The target is FliT, a flagellar protein from Burkholderiaceae. The site spans helical residues near both ends of a loop at its Ala24 and Asp25, plus a neighboring stretch from Met68 to Gln77.

Target sequence: MNSRELAASLLTLSLSIERAALEADWLEAARLGEERSPLLMLLTADADDETRDIARRIQAINESVLTMAAIGKDELQTEYRVAMSRTNATKEYHRIAML

Starting antibody Fv: VH: EVQLQESGPGLVQPSQSLSITCTVSGFSLTSYVVHWVRQSPGKGLEWLGVIYINGVTEYNAAFISRLSISKDNSKSQVFFKMNSLQTNDTAIYFCVRGRSRGNTMDYWGQGTLVTVSA VL: DVLMTQTPLSLPVSLGDQASISCRSSQTLLDEYGYTVLEWYLQKPGQSPKLLIYKVSNRFSGVPDRFSGSGSGTDFTLKISRVEAADLGVYYCFQRTFKTKTFGGGTKLEIK

Here is the predicted structure of the unmutated complex.
Amino acid sequence: MNSRELAASLLTLSLSIERAALEADWLEAARLGEERSPLLMLLTADADDETRDIARRIQAINESVLTMAAIGKDELQTEYRVAMSRTNATKEYHRIAML
Amino acid sequence: EVQLQESGPGLVQPSQSLSITCTVSGFSLTSYVVHWVRQSPGKGLEWLGVIYINGVTEYNAAFISRLSISKDNSKSQVFFKMNSLQTNDTAIYFCVRGRSRGNTMDYWGQGTLVTVSA
Amino acid sequence: DVLMTQTPLSLPVSLGDQASISCRSSQTLLDEYGYTVLEWYLQKPGQSPKLLIYKVSNRFSGVPDRFSGSGSGTDFTLKISRVEAADLGVYYCFQRTFKTKTFGGGTKLEIK
Repeated sequence: MNSRELAASLLTLSLSIERAALEADWLEAARLGEERSPLLMLLTADADDETRDIARRIQAINESVLTMAAIGKDELQTEYRVAMSRTNATKEYHRIAML
Repeated sequence: EVQLQESGPGLVQPSQSLSITCTVSGFSLTSYVVHWVRQSPGKGLEWLGVIYINGVTEYNAAFISRLSISKDNSKSQVFFKMNSLQTNDTAIYFCVRGRSRGNTMDYWGQGTLVTVSA
Repeated sequence: DVLMTQTPLSLPVSLGDQASISCRSSQTLLDEYGYTVLEWYLQKPGQSPKLLIYKVSNRFSGVPDRFSGSGSGTDFTLKISRVEAADLGVYYCFQRTFKTKTFGGGTKLEIK
């Protein structure tokens, strides 16, 4: 998978996570996050402008999803927030434990 | 314990507006989405729209010009408004909870009959 | 818009029979991530619809294992292995794979 294909896959997964969160499907959001996380590890610092733009879009999506997770106190929203709050740039997609 | 209850006008005249309030209990509107669905003898079930946990809405394209959905999270109420009713809008209107764990539209209200008649 | 076509419109059965209900979409139910969100609902007389199957083949909590869903692409099937009186009513498929969400026209399962 080349860098452009990787960035496109990451954006697709991120949009899916946002859609799942919109629909309050936090188990699916977490599952997709687990799929996305290893692909994020492959991004390089010397990416082209298109890849950097996609990364900025992914960041905005992550912020939107975390805002939706923070709105409620449902057990799954709380678990999602806790898992995401333990991540930095490379850890922000830390795997949510499945129950 | 999860309940949704629709409260509507029963009878509406053509060209008037319909307002229905869905009152929910046993769950929070900050954790679940609410769909609106209607059922008529001629068309069966029709999905009308949804309000997401953050208040963003999506509407069926056939209704988007005359449908508005809103909510008040603190009152546990969802509000449905549809303008310019005609006789073919006669139907049972449902509010329906939607959410996670791979389930959607898992709890339905009992429905409220709206009759559009001159 | 995605059109969902159910067949048959009416399915007369004897108790204990197997029943099979078809739902066909006007386009492949595959989102940009490779997922299909297709659901089945049962509406018994005088009641609100109830969820039976989600994500094509997963039974909702409390749904007996005689109900099974299958399919992919444009063709989806609900099967009931041994029909009981409690299974009578109108069955609807519903797709929410896309932003636009659509029901099938319904299939009435009734006694011969």

Numbering runs sequentially along each chain, not by an antibody scheme. Every structure and binding outcome here is predicted, and nothing is measured. Each step modifies the working design, the best so far.

Step 1. The starting design has no reliable pose, and so no assignable contacts. What does heavy-chain p.Ile53Asn + p.Gly102Ile + light-chain p.Tyr33Phe do?

Result: The predicted effect is negative. The pose remains uncertain, leaving no contacts to explain why.

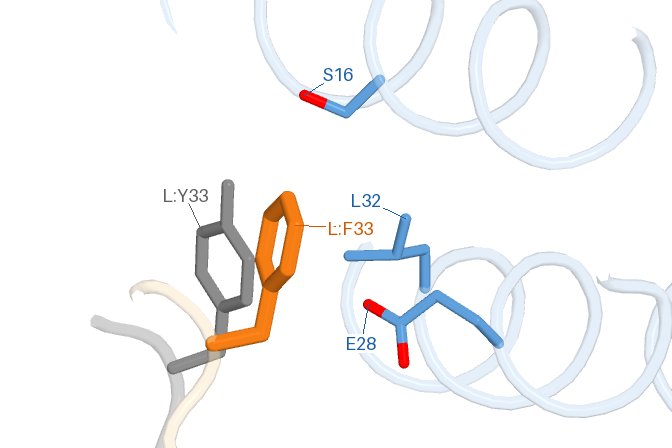
Light-chain p.Tyr33Phe (old side chain gray and overlaid on the new pose, new orange) with target Ser16, Glu28 and Leu32 (blue). In every panel, a dashed line is a polar contact in that particular model; some don't hold up in repeat predictions, and the text doesn't count them.

Step 2. From the same start, how does heavy-chain p.Thr30Tyr + p.Ile53Trp + p.Asn54Asp + light-chain p.Tyr33Gln fare?

Result: It is disfavored by the calculation, again without a dependable pose to interpret.

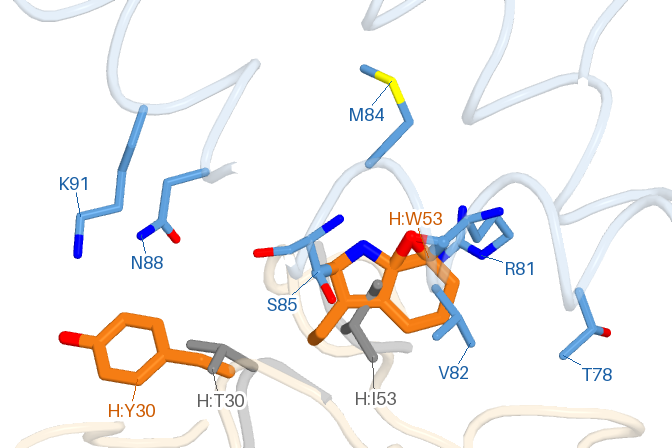
Heavy-chain p.Ile53Trp + p.Thr30Tyr, old binder overlaid, with target Arg81, Met84 and Ser85.

Step 3. Still without known contacts, what follows from heavy-chain p.Thr30Arg + p.Tyr52Phe + light-chain p.Tyr33Ile + p.Tyr35Gly?

Result: The calculation strongly favors it, and it becomes the working design. Heavy-chain Arg30 rests against target Ile71 and makes a backbone hydrogen bond with Gln77, while heavy-chain Phe52 meets target Leu22 and Glu23. Light-chain Ile33 touches target Ser16 and Leu32, and light-chain Gly35 makes no lasting contact. Shedding bulk and hydroxyl groups may let the loops approach the helices, but no single change can be credited.

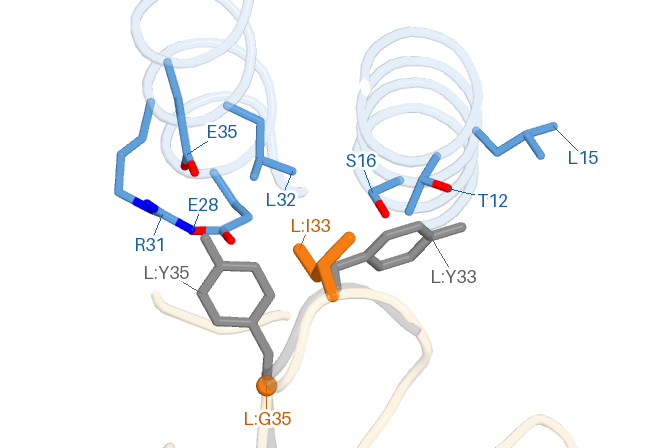
Light-chain p.Tyr33Ile + p.Tyr35Gly with target Thr12, Ser16 and Leu32.

Step 4. Heavy-chain Asn103 lies against target Glu23. What is the effect of p.Asn103Arg?

Result: The predicted effect is strongly negative, although the arginine forms a salt bridge with target Glu23 and touches Asp25. These contacts do not explain the loss. Perhaps the long side chain is costly to accommodate here.

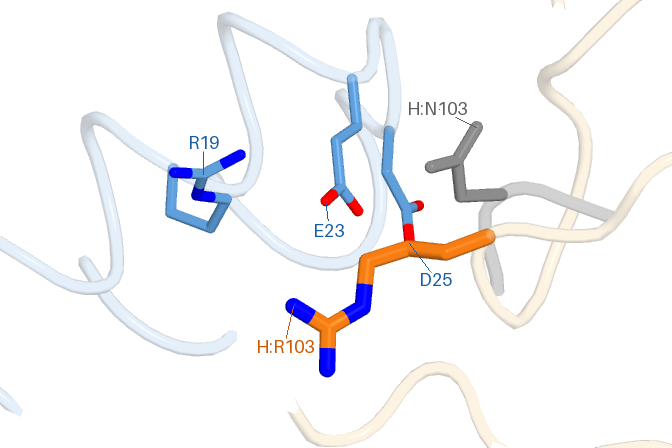
Heavy-chain p.Asn103Arg with target Arg19, Glu23 and Asp25.

Step 5. Heavy-chain Ser100 only grazes target Ala24, Asp25 and Leu76. What happens with p.Ser100Arg?

Result: The change is favored by the calculation and kept. The arginine lies along target Ala24 and Leu76 and forms a salt bridge with Asp74, which also gains a hydrogen bond from heavy-chain Ser31. Arginine probably suits this spot because its aliphatic stem covers nonpolar surface while its charged tip reaches the acid.

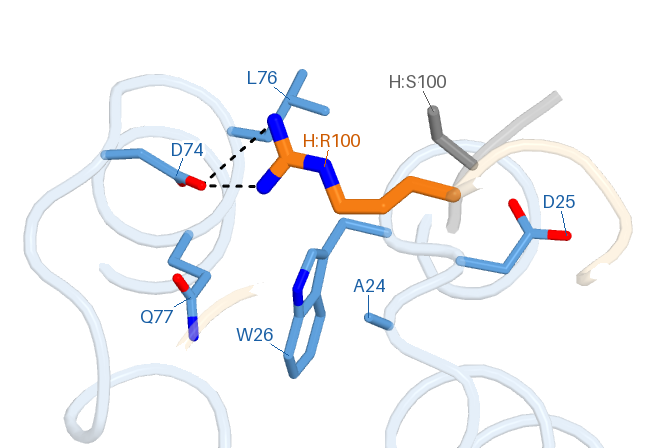
Heavy-chain p.Ser100Arg with target Ala24, Asp74 and Leu76.

Step 6. Heavy-chain Arg100 pairs with target Asp74, heavy-chain Gly102 has a backbone hydrogen bond with target Asp25, and light-chain Glu32 brushes target Thr12. What about heavy-chain p.Arg100Ile + p.Gly102Phe + light-chain p.Glu32Tyr?

Result: The calculation strongly disfavors the set, and the pose becomes unreliable. Isoleucine cannot form the salt bridge, and phenylalanine may crowd the target loop.

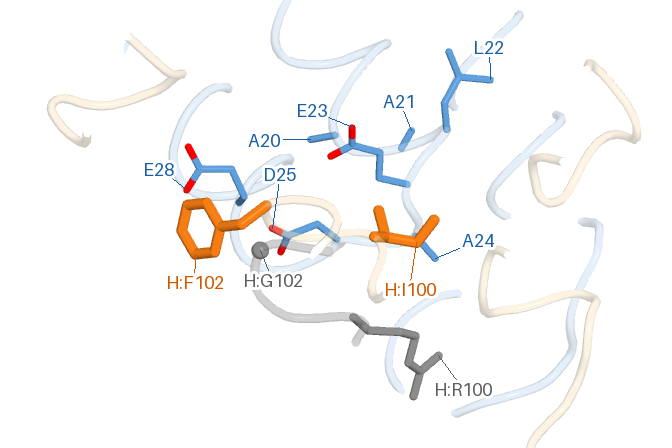
Heavy-chain p.Arg100Ile + p.Gly102Phe, laid onto the earlier pose, with target Glu23, Ala24 and Asp25.

Step 7. Heavy-chain Val33, Phe52 and Ile53 together cover target Leu22, Glu23 and Met68, and light-chain Ile33 touches target Ser16. How does heavy-chain p.Val33Asn + p.Phe52Leu + p.Ile53Ala + light-chain p.Ile33Leu compare?

Result: The predicted effect is large and negative, with no trustworthy pose remaining. The heavy-chain replacements are smaller or more polar, so they plausibly erode a shared hydrophobic patch.

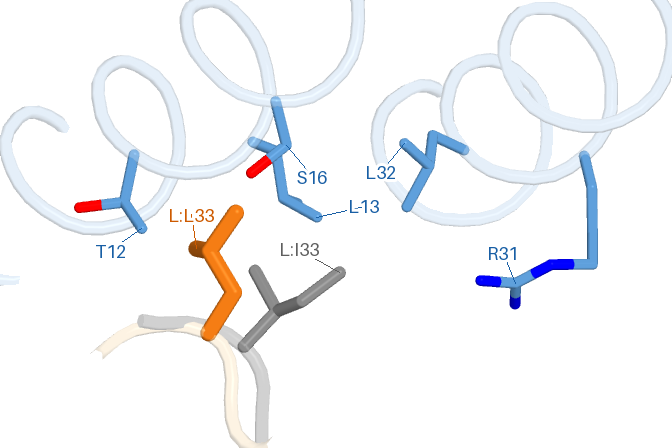
Light-chain p.Ile33Leu, laid onto the earlier pose, with target Thr12, Ser16 and Leu32.

Step 8. Heavy-chain Arg30 touches target Ile71, heavy-chain Asn54 touches target Met68, and heavy-chain Arg101 skims target Asp25. With light-chain Ile33 against target Ser16, what does heavy-chain p.Arg30Asn + p.Asn54Pro + p.Arg101Asn + light-chain p.Ile33Arg do?

Result: It is disfavored by the calculation. Heavy-chain Pro54 adds contact with target Leu22 and heavy-chain Asn101 with target Leu27, but heavy-chain Ile53 leaves target Met68. Light-chain Arg33 pairs with target Glu35 yet sits near Arg31, where repulsion may offset the gain.

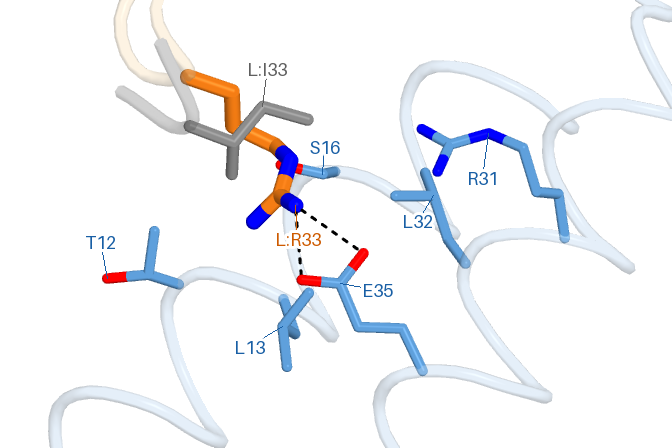
Light-chain p.Ile33Arg with target Arg31, Leu32 and Glu35.

Step 9. Heavy-chain Phe52, Ile53 and Arg100 engage target Leu22, Met68 and Asp74 respectively, and light-chain Ile33 meets target Ser16. What comes of heavy-chain p.Phe52Tyr + p.Ile53Leu + p.Arg100Ser + light-chain p.Ile33Tyr?

Result: A strongly negative effect is predicted. Both tyrosines retain their predecessors' contacts, while heavy-chain Leu53 moves from target Met68 to Ala24 and Trp26. Serine gives up the salt bridge to target Asp74, a likely contributor given step 5.

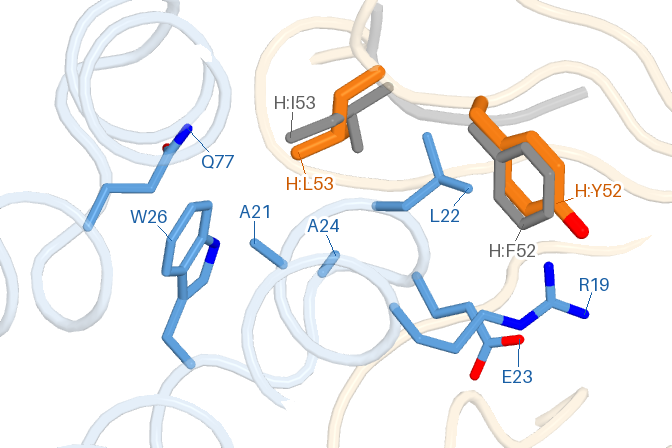
Heavy-chain p.Ile53Leu + p.Phe52Tyr with target Leu22, Ala24 and Trp26.

Step 10. Heavy-chain Arg30 touches target Ile71, and the other residues begin as in step 9. How does heavy-chain p.Arg30Ser + p.Phe52Tyr + p.Arg100Gly + light-chain p.Ile33Tyr fare?

Result: This set is heavily disfavored by the calculation. Heavy-chain Ser30 still reaches target Ile71, but heavy-chain Gly100 makes only glancing contacts. The missing salt bridge is again a suspect, although the recurring tyrosines could share the blame.

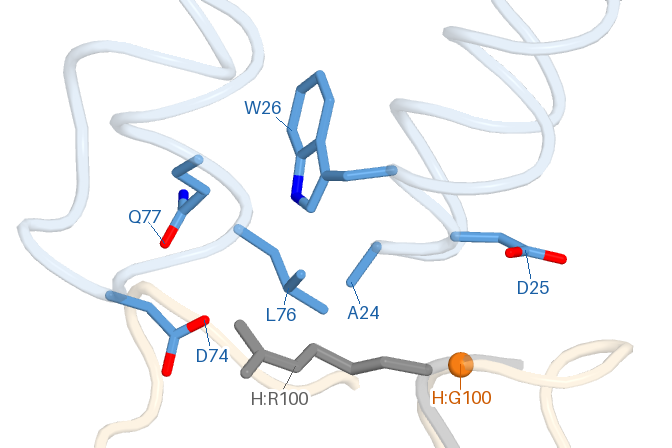
Heavy-chain p.Arg100Gly with target Ala24, Asp74 and Leu76.

Step 11. Heavy-chain Asn54 touches target Met68, heavy-chain Arg99 has no regular partner, and heavy-chain Arg100 pairs with target Asp74. What does heavy-chain p.Asn54Trp + p.Arg99Ile + p.Arg100Ile bring?

Result: The predicted effect is sharply negative, and the pose is no longer dependable. Removing positive charge near an acidic surface probably hurts, and tryptophan may not fit.

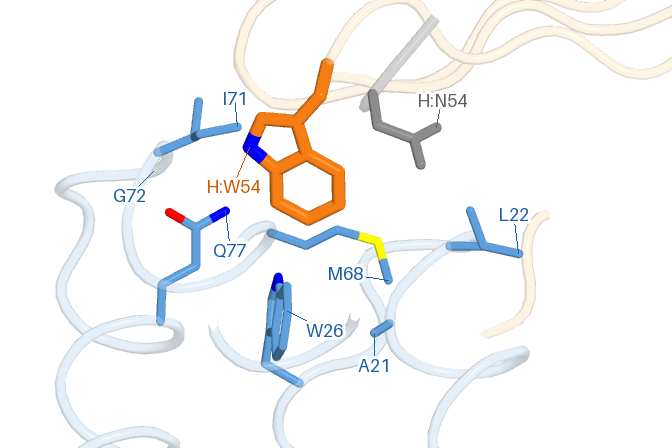
Heavy-chain p.Asn54Trp with target Leu22, Met68 and Ile71.

Step 12. Heavy-chain Tyr32 makes no persistent contact with the target. What is the effect of p.Tyr32Ser?

Result: The calculation disfavors it. The serine grazes target Ala24, which heavy-chain Arg100 no longer touches. Target Asp74 loses its hydrogen bond with heavy-chain Ser31 but gains a salt bridge with heavy-chain Arg99. These mixed shifts give no clear explanation, though a larger residue may support the neighboring loops.

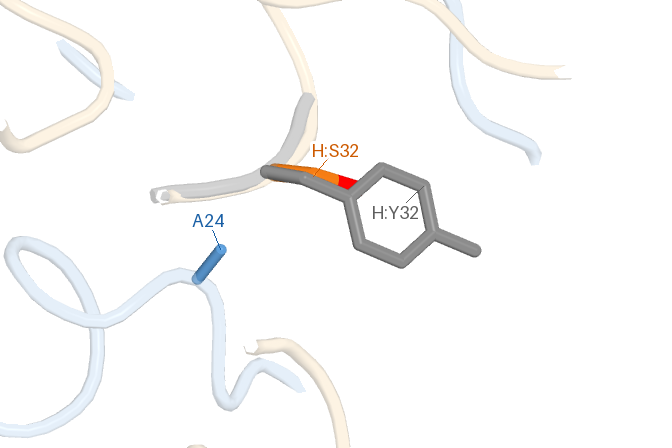
Heavy-chain p.Tyr32Ser with target Ala24.

Step 13. Light-chain Ile33 rests against target Ser16. What does p.Ile33Leu do alone?

Result: The predicted effect is about neutral, and isoleucine stays. Leucine lightly touches target Thr12, Ser16 and Leu32. Either aliphatic shape seems acceptable, which points toward the heavy-chain changes as the trouble in step 7.

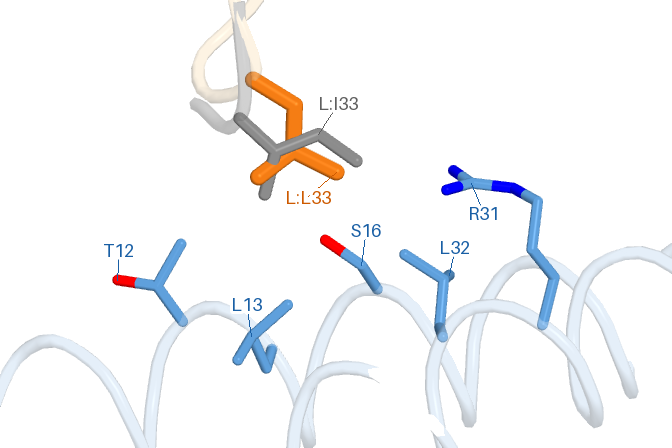
Light-chain p.Ile33Leu with target Thr12, Ser16 and Leu32.

Step 14. Light-chain Arg96 just reaches target Glu23. How does p.Arg96Ser compare?

Result: The calculation is essentially indifferent, and arginine stays. Serine has no stable contact, and heavy-chain Gly102 and Asn103 lose theirs with target Asp25 and Glu23. Those interactions appear dispensable or compensated.

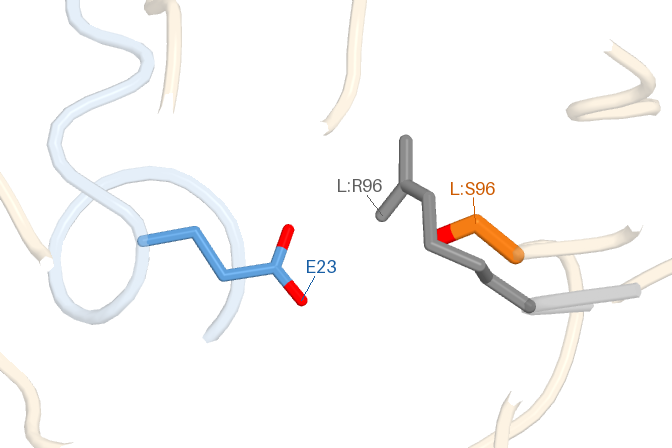
Light-chain p.Arg96Ser with target Glu23.

Step 15. Heavy-chain Tyr32 and Asp106 and light-chain Gly34 all lack lasting target contacts. What follows from heavy-chain p.Tyr32Leu + p.Asp106Val + light-chain p.Gly34Ser?

Result: The predicted effect is positive, and all three changes enter the working design. Of the new residues, only heavy-chain Leu32 even brushes the target, at Ala24, but light-chain Ile33 gains target Leu15 and Arg19. The contacts lost in step 12 are lost here too, so they hardly explain that outcome. The benefit may come indirectly from loop positioning and cannot be assigned to one change.

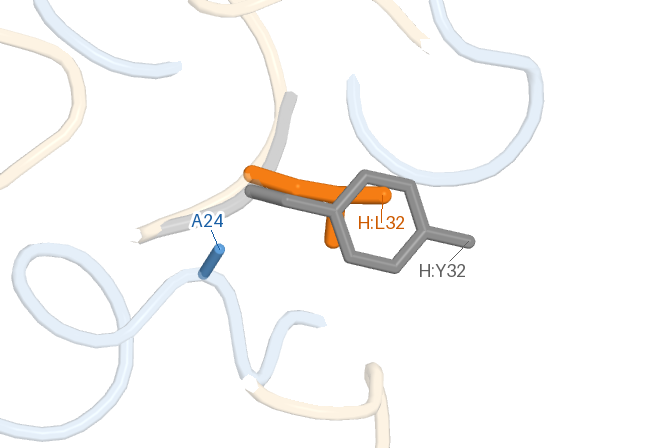
Heavy-chain p.Tyr32Leu with target Ala24.

Step 16. Heavy-chain Arg30 engages target Ile71 and Gln77, heavy-chain Phe52 covers target Leu22 and Glu23, and heavy-chain Ile53 touches target Met68. What about heavy-chain p.Arg30Thr + p.Phe52Tyr + p.Ile53Val?

Result: The set is disfavored by the calculation. Threonine and valine preserve the old contacts, and tyrosine hydrogen-bonds to target Arg19. Target Glu23 gains a salt bridge with light-chain Arg96 but loses contact with heavy-chain residues 33 and 52. The new polar interactions may not repay that lost packing.

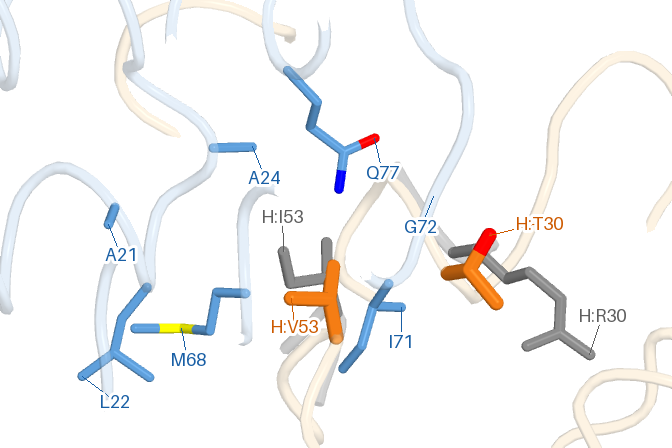
Heavy-chain p.Ile53Val + p.Arg30Thr with target Met68, Ile71 and Gln77.

The best design overall comes from step 15 and is strongly favored over the start, with a confidently predicted interface. It carries heavy-chain p.Thr30Arg + p.Tyr32Leu + p.Tyr52Phe + p.Ser100Arg + p.Asp106Val + light-chain p.Tyr33Ile + p.Gly34Ser + p.Tyr35Gly.

Final sequence: VH: EVQLQESGPGLVQPSQSLSITCTVSGFSLRSLVVHWVRQSPGKGLEWLGVIFINGVTEYNAAFISRLSISKDNSKSQVFFKMNSLQTNDTAIYFCVRGRRRGNTMVYWGQGTLVTVSA VL: DVLMTQTPLSLPVSLGDQASISCRSSQTLLDEISGTVLEWYLQKPGQSPKLLIYKVSNRFSGVPDRFSGSGSGTDFTLKISRVEAADLGVYYCFQRTFKTKTFGGGTKLEIK

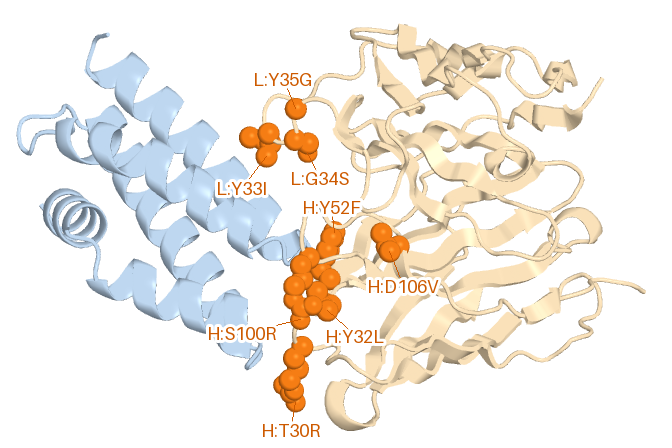
The final complex, target pale blue and binder pale orange, with side chains that differ from the start as orange spheres.

For this target, the predictions most clearly favor arginine at heavy-chain 100, reaching target Asp74. They also favor hydrophobic heavy-chain Val33, Phe52 and Ile53 over target Leu22, Glu23 and Met68, though these positions are only varied in combinations. Light-chain 33 suits isoleucine or leucine along the target helix at Thr12 and Ser16. Heavy-chain Arg30 and Ser31 hold the edge at target Ile71 and Gln77, although smaller residues at heavy-chain 30 make the same contacts. Heavy-chain Glu58 supplies an acid for target Arg19.

The predictions argue against serine at heavy-chain 32, arginine at heavy-chain 103 and, less directly, positive charge near target Arg31. An added salt bridge is not enough in itself: it appears to help when the whole side chain fits the surface and the surrounding packing survives.